Designing a minibinder against a putative PIN family toxin

The target is a putative toxin-antitoxin system toxin component of the PIN family, from Candidatus Beckwithbacteria.

Target sequence: MTKRLPRLVLDTNVYISAFLFGGNADKCLDLAREGEINLIISSEILLELAEKLSGKFFWTEKDIVKVIRRIGDLATMVQPKQKLECALAGKADYLVTGDKKHLLVLKSFQGIKIINPAELLAISS

Starting binder sequence: MSFEEKVEEVKKMIEKLSSLRGRSREEAEKQLEEFEEEIKKNPKALDIYYAIFELEIENYLRNR

Predicted structure:
Amino acid sequence: MTKRLPRLVLDTNVYISAFLFGGNADKCLDLAREGEINLIISSEILLELAEKLSGKFFWTEKDIVKVIRRIGDLATMVQPKQKLECALAGKADYLVTGDKKHLLVLKSFQGIKIINPAELLAISS
Amino acid sequence: MSFEEKVEEVKKMIEKLSSLRGRSREEAEKQLEEFEEEIKKNPKALDIYYAIFELEIENYLRNR
């Protein structure tokens, strides 16, 4: 029996957490690097990530471009949508986010399960 | 490549993406306008925009 890889959208703050602090967020990216999940992204998520890395964390353009290209090599890009719309466009199984206020409280949306990084790792282990 | 040449290259990539994805002229014009506004505010972001649109084209062609 052949298993289909889960398809995931990570929101921008999960990427930032992974790059700056590691932890569970970086372990989620390791699943993509190891071929255990299909990572879905859009140019709007990449632009938001770039804006925060530059404006909030003062990364150079050169370093940001490197990270963007590396993510693009791991991921399938869909139409420029954010969060739930990106997940819908990419037929994602999960949206992985730390947004307790607006996203995690929904638990699911149109067949997409909304979970945090720790929950993703618990499912994958 | 000069700043102005890179700006023109990004505009060409935006138009190419619109054509590849079947977007209307109105949608393409909106995206160009948004790009121009963003670069006016933050010219330092040009290489980031260049990379993102180049990647989107490469990804589209790889996965169609």
């Amino acid at each position: 029996m052949t298993k289909r890889l889960p398809r995931l959208v990570l929101d921008t703050n999960v990427y930032i957490s992974a790059f700056l602090f590691g932890g569970n967020a970086d372990k989620c990216l390791d699943l993509a690097r190891e071929g255990e999940i299909n990572l879905i992204i859009s140019s709007e998520i990449l632009l938001e990530l770039a804006e925060k890395l530059s404006g909030k964390f003062f990364w150079t353009e050169k370093d940001i471009v490197k990270v963007i290209r590396r993510i693009g090599d791991l991921a399938t890009m869909v139409q420029p949508k954010q969060k739930l719309e990106c997940a819908l466009a990419g037929k994602a199984d999960y949206l992985v986010t730390g947004d307790k206020k607006h996203l995690l409280v929904l638990k699911s949306f149109q067949g997409i399960k909304i979970i945090n990084p720790a929950e993703l790792l618990a499912i994958s282990s | 490549m000069s700043f102005e040449e890179k700006v023109e290259e990004v505009k060409k990539m935006i138009e190419k993406l619109s054509s590849l994805r079947g977007r209307s002229r109105e949608e393409a014009e909106k995206q160009l306008e948004e790009f121009e506004e963003e670069i006016k505010k933050n010219p330092k972001a040009l290489d980031i925009y260049y990379a993102i649109f180049e990647l989107e084209i490469e990804n589209y062609l790889r996965n169609r």

All structures and effects on binding described here are computed predictions, and none was measured in an experiment.

Round 1. Is E to D at binder position 54 a gain, a loss or neutral for predicted binding? Result: A gain. This helix 3 residue forms a salt bridge with the target's R69 before and after the edit. The shorter side chain may hold that pairing with less flexibility, and new hydrogen bonds appear nearby, from binder E56 to target S43 and from binder N59 to the backbone of target G72. D54 is carried forward.

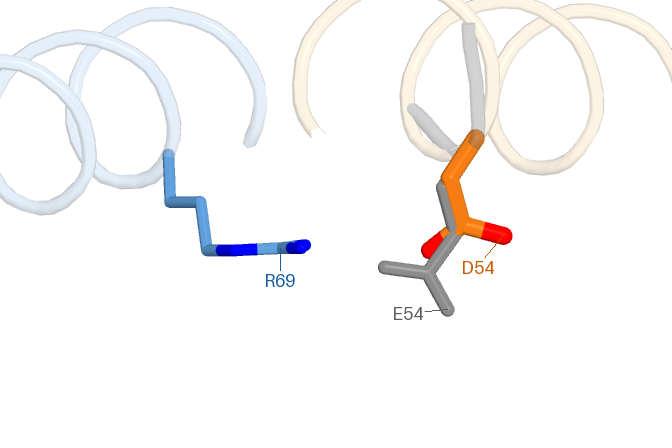
E to D at position 54 beside target R69, with the old side chain in gray, the new one in orange and target residues in blue. Only one of the repeated predictions is pictured each time, with dashes for its possible hydrogen bonds; the text counts only contacts that most of the models share.

Round 2. How does predicted affinity change with E to R at position 15 and Q to E at position 31? Result: It falls. Position 15, in helix 1, stays clear of the target, while position 31, in helix 2, loses its faint contact with target P80. Binder N59 also loses its bond to target G72. Either charge change could be responsible, and neither is kept.

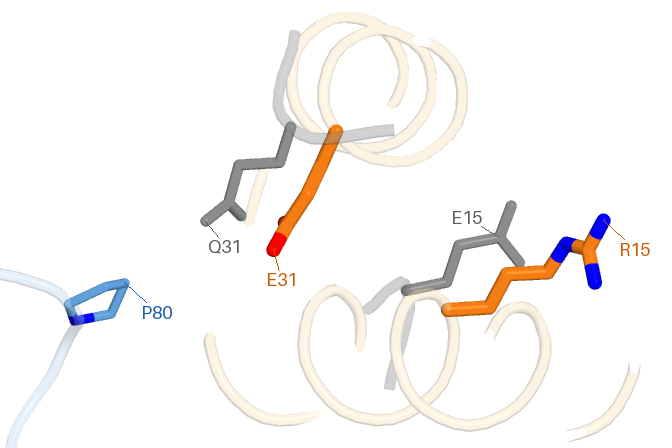
Q to E at position 31 and E to R at position 15, with target P80.

Round 3. Do D to F at position 47, D to L at 54 and E to R at 56 improve on the best design so far? Result: No, predicted binding takes a step backward. F47 settles against the target's E61, I64 and V65, but L54 cannot form a salt bridge with target R69. R56 touches target S43 without the hydrogen bond and leaves target M77. The added hydrophobic contact apparently does not repay these losses.

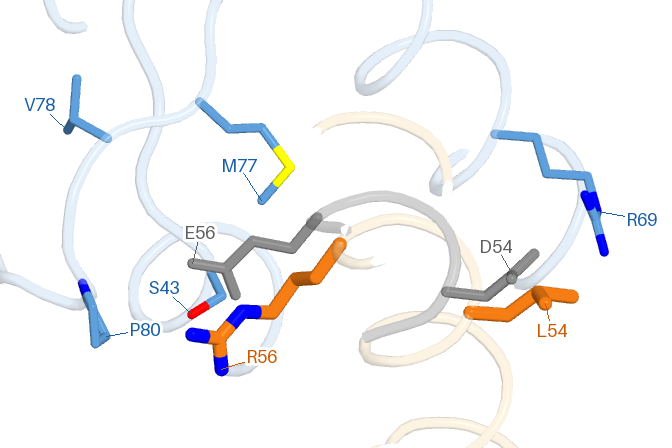
E to R at position 56 and D to L at 54, with target S43, R69 and M77.

Round 4. What effect do D to P at position 47 and E to H at 56 have on modelled binding? Result: Strongly unfavourable. P47 touches target E61, where D47 grazed target V65, and H56 stays against target M77 but loses the hydrogen bond to target S43. That loss may matter, as may a proline in helix 3, and this round cannot separate the two.

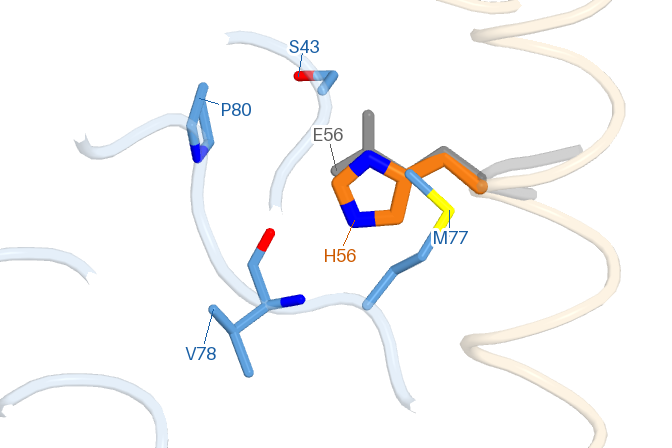
E to H at position 56, with target S43, M77, V78 and P80.

Round 5. Does Q to E at position 31, on its own, cost anything in predicted binding? Result: Yes, a great deal. The edit removes only a light touch on target P80, but the hydrogen bonds gained in round 1 disappear too, suggesting a shift in how the binder sits. The contacts do not explain why the loss is larger than in round 2.

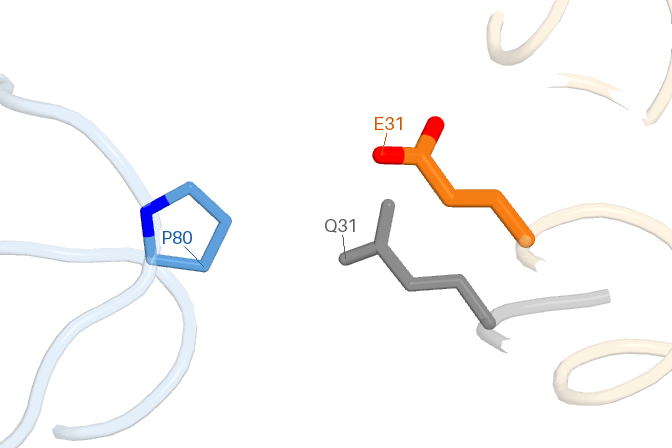
Q to E at position 31, with target P80.

Round 6. Are L to T at position 55 and E to H at 56 together a predicted gain, a loss or neutral? Result: A large loss. In the best design so far, L55 lies against the target's I68, G72 and M77, and E56 bonds to target S43. The variant cannot be placed reliably on the target, so its new contacts are unknown, as is each edit's share of the damage.

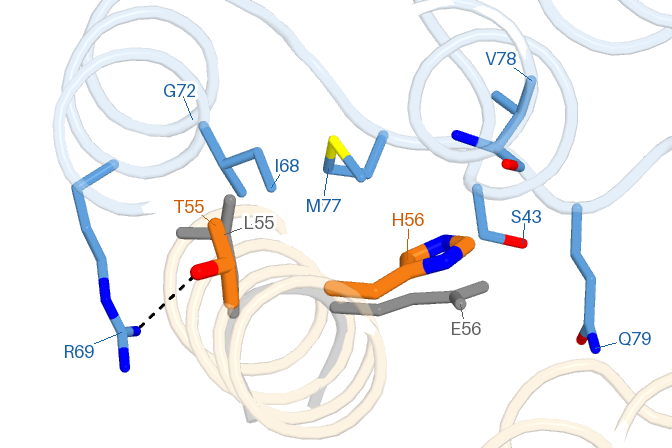
L to T at position 55 and E to H at 56, with target S43, I68, G72 and M77.

Round 7. What happens to predicted affinity with E to W at position 56, N to S at 59 and R to L at 62? Result: It falls sharply, and no dependable binding arrangement emerges. All the replaced helix 3 residues made hydrogen bonds to the target: E56 to S43, N59 to the backbone of G72, A75 and M77, and R62 to the backbone of G72. Serine is shorter than asparagine and leucine is nonpolar, so this network probably cannot survive.

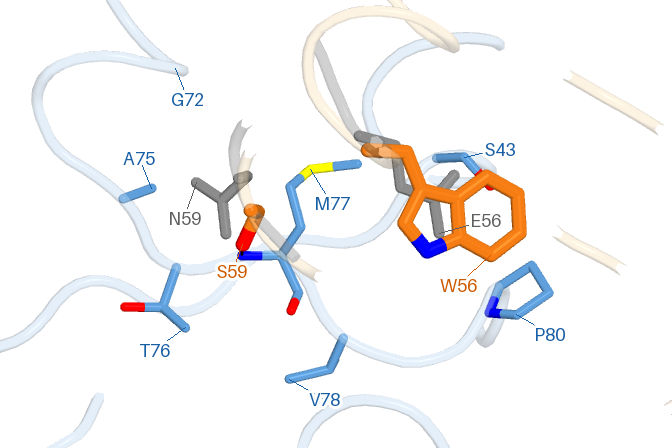
N to S at position 59 and E to W at 56, with target S43, G72, A75 and M77.

Round 8. Is N to G at position 63 an improvement for predicted binding? Result: No, it is a step backward. N63 only brushes target T76, and glycine loses that contact. The bond from binder N59 to target G72 goes too, perhaps because glycine loosens the end of helix 3.

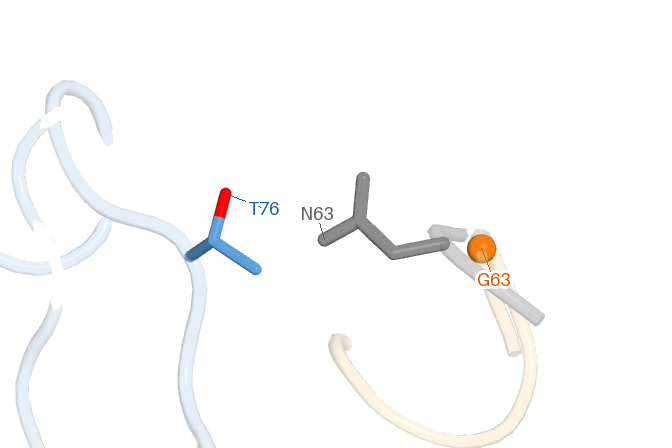
N to G at position 63, with target T76.

Round 9. How do Q to V at position 31, I to E at 52 and E to F at 56 affect modelled binding? Result: Binding suffers badly, and the binder's placement becomes uncertain. I52 had nestled among the target's S43, L46, L47 and I68, a mostly hydrophobic patch where a charge should be costly. That is a plausible cause, but F56 also removes the group that bonded to target S43, and V31 replaces a residue that proved sensitive in round 5.

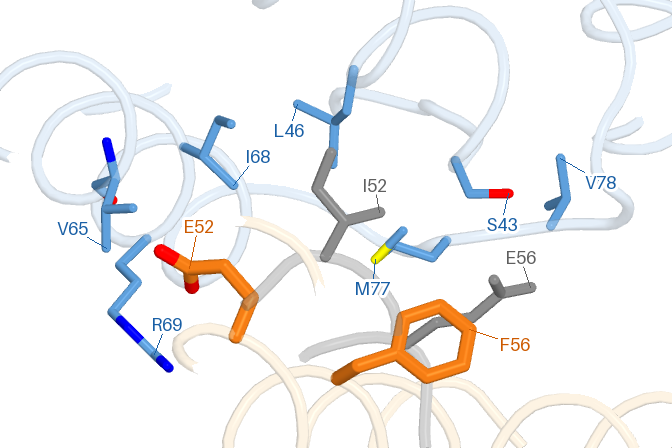
E to F at position 56 and I to E at 52, laid onto the earlier design's pose, with target S43, L46, I68 and M77.

Round 10. Is there a predicted cost to K to R at position 44, D to Y at 47 and E to Q at 56? Result: Yes, a heavy one. R44 loses a marginal contact with target E61. Y47 covers the target's E61, I64 and V65 while binder I48 loses E61 and I64, so, like F47 in round 3, it may just displace its neighbour. Q56 still touches target S43 and M77 but makes no hydrogen bond, and binder E58 ends up near the like-charged target D73.

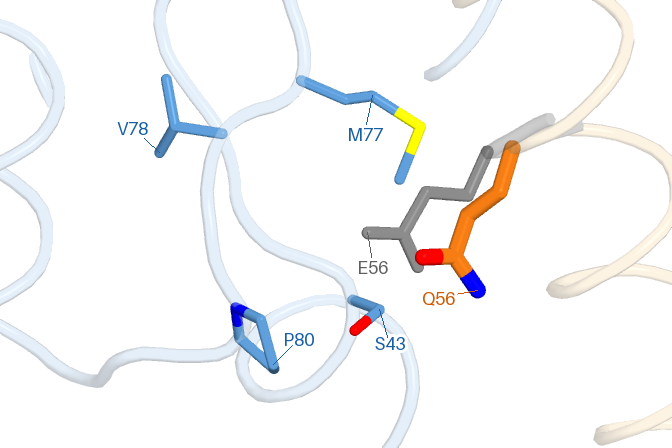
E to Q at position 56, with target S43, M77, V78 and P80.

Round 11. Do Y to I at position 49 and A to E at 51 count as a gain, a loss or neutral in the prediction? Result: A large loss. E51 keeps alanine's contact with target V65 and adds a salt bridge to target R69, as does binder E58. However, I49 no longer reaches target L47, binder L55 leaves target M77, and binder E56 loses its bond to target S43. Extra charge pairs seem a poor trade for that fit.

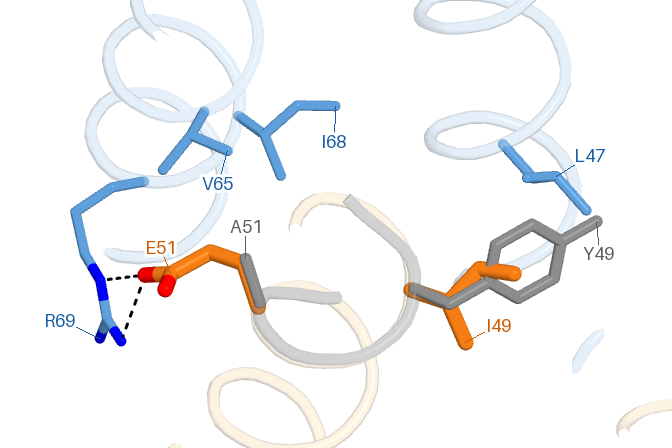
A to E at position 51 and Y to I at 49, with target L47, V65, I68 and R69.

Round 12. Which way does predicted affinity move with E to H at position 56 alone? Result: It drops steeply, leaving no trustworthy model of the complex. Histidine apparently cannot stand in for a glutamate that bonds to target S43 while resting against target M77. This edit could therefore account for the losses in rounds 4 and 6 without help from its companions.

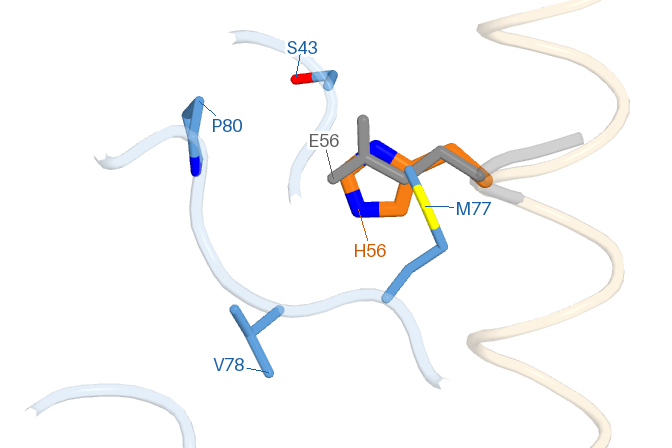
E to H at position 56 as a single edit, with target S43, M77, V78 and P80.

Round 13. Do R to Y at position 23, Y to F at 49 and I to L at 52 beat the best design so far? Result: No, predicted binding is far weaker. Y23, in a binder loop, loses arginine's contact with target P80, and F49 only skims target L47. L52 keeps the target's L46, L47 and I68 but loses S43. The helix 3 edits are chemically mild, which hints that exact shape matters here, though the loop edit may share the blame.

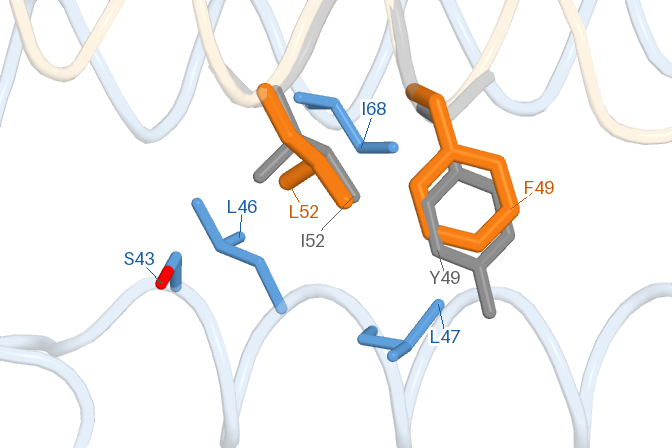
I to L at position 52 and Y to F at 49, with target S43, L46, L47 and I68.

Round 14. What is the modelled effect of R to Y at position 21, E to R at 33 and L to T at 55? Result: Favourable, as binding improves. In helix 1, R21 had bonded to the backbone of target M77 and touched target V78, whereas Y21 lies against target Q79 and P80, a reasonable surface for a ring. T55 gives up target I68 and M77, stays beside target G72 and hydrogen bonds to target R69. R33, in helix 2, remains away from the target. No single edit can be credited, and all three are carried forward.

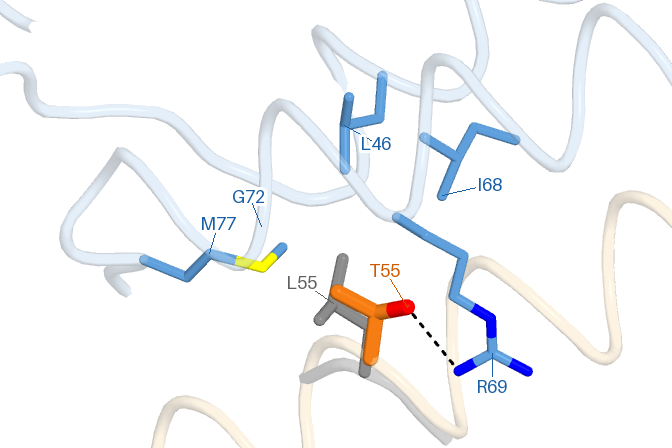
L to T at position 55, with target I68, R69, G72 and M77.

Round 15. Do L to F at position 20 and T to V at 55 cost any predicted binding? Result: No, they gain binding. V55 resembles threonine in shape and rests against target R69 and G72 without the hydrogen bond, so that bond appears dispensable. Position 20, in helix 1, has no lasting contact with the target before or after, though F20 could help through the binder's own packing. Both edits are kept.

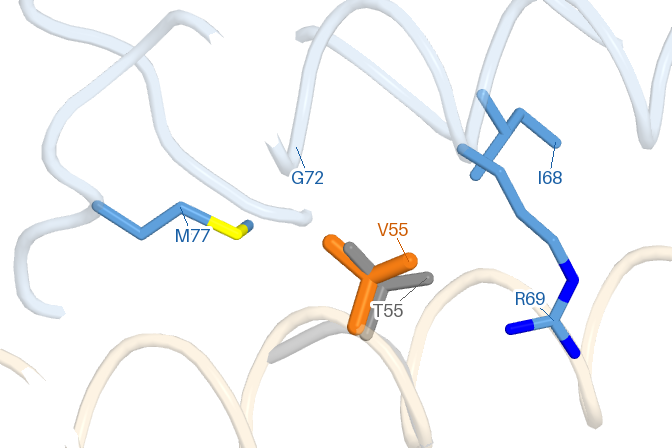
T to V at position 55, with target I68, R69, G72 and M77.

Round 16. Is E to Y at position 56 a gain, a loss or neutral for computed binding? Result: A large loss. Y56 spreads over the target's S43, M77, V78 and P80 and bonds to the backbone of V78 and Q79. It gives up the hydrogen bond to target S43, however, and binder R62 loses its bond to target A75. The contacts alone do not explain so large a drop, but they show that touching more of the target need not help.

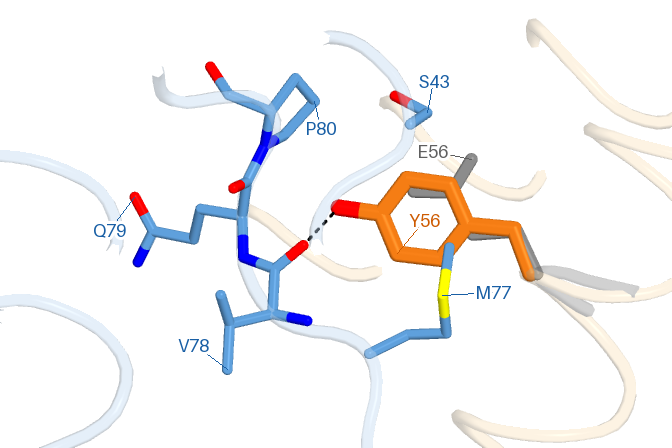
E to Y at position 56, with target S43, M77, V78, Q79 and P80.

Round 17. How does predicted affinity respond to Y to L at position 49, D to E at 54 and V to I at 55? Result: It falls a long way. L49 hardly reaches target L47. E54 keeps the salt bridge to target R69 but undoes the helpful edit of round 1. The larger I55 gains target I68 and leaves target G72, while binder Y21 slips off target P80. Any of the three edits may contribute.

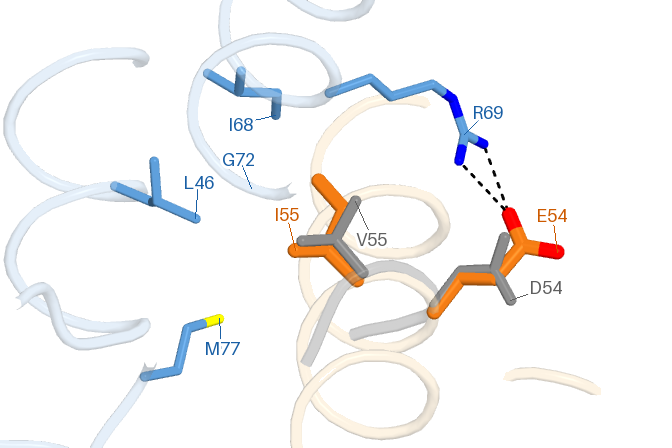
V to I at position 55 and D to E at 54, with target I68, R69 and G72.

The best design overall comes from round 15 and carries F20, Y21, R33, D54 and V55. It is predicted to bind far better than the starting design, and its interface is modelled with confidence.

Final binder sequence: MSFEEKVEEVKKMIEKLSSFYGRSREEAEKQLREFEEEIKKNPKALDIYYAIFDVEIENYLRNR

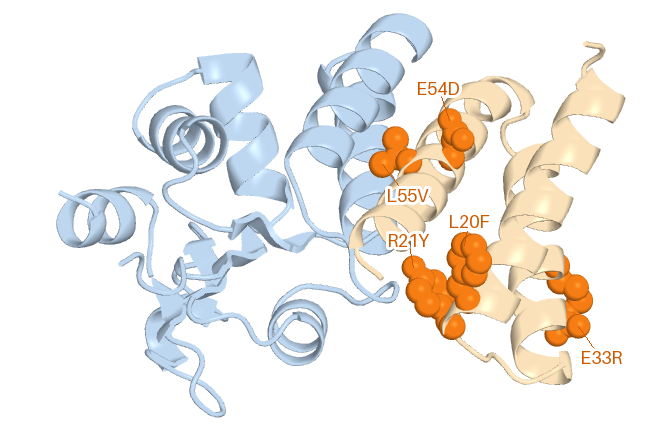
The whole final complex, with the target in pale blue, the binder in pale orange and side chains that differ from the start as orange spheres.

The predictions favour a binder whose helix 3 carries most of the interface, with a hydrophobic face toward the target's helices. Binder I48 meets target E61 and I64, Y49 meets L47, the small A51 meets V65, and I52 fills the patch around L46, L47 and I68. Every variant that changed position 49, 51 or 52 fared much worse, though always with other edits present. At target R69 and G72, the preference is for a short acid at binder position 54 and, apparently, a compact side chain such as valine at 55.

Further along, the predictions favour polar anchors. Binder E56 bonds to target S43, and no replacement tried there appeared in an improved design. Binder N59 and R62 bond to the target's backbone between G72 and M77, while Y21 from helix 1 covers target Q79 and P80.

The clearest things to avoid, each predicted to hurt on its own, are histidine or tyrosine at binder position 56, glutamate at 31 and glycine at 63. A charge at 52, an aromatic ring at 47 and an extra acid at 51 are also suspect, though the evidence comes only from combined edits.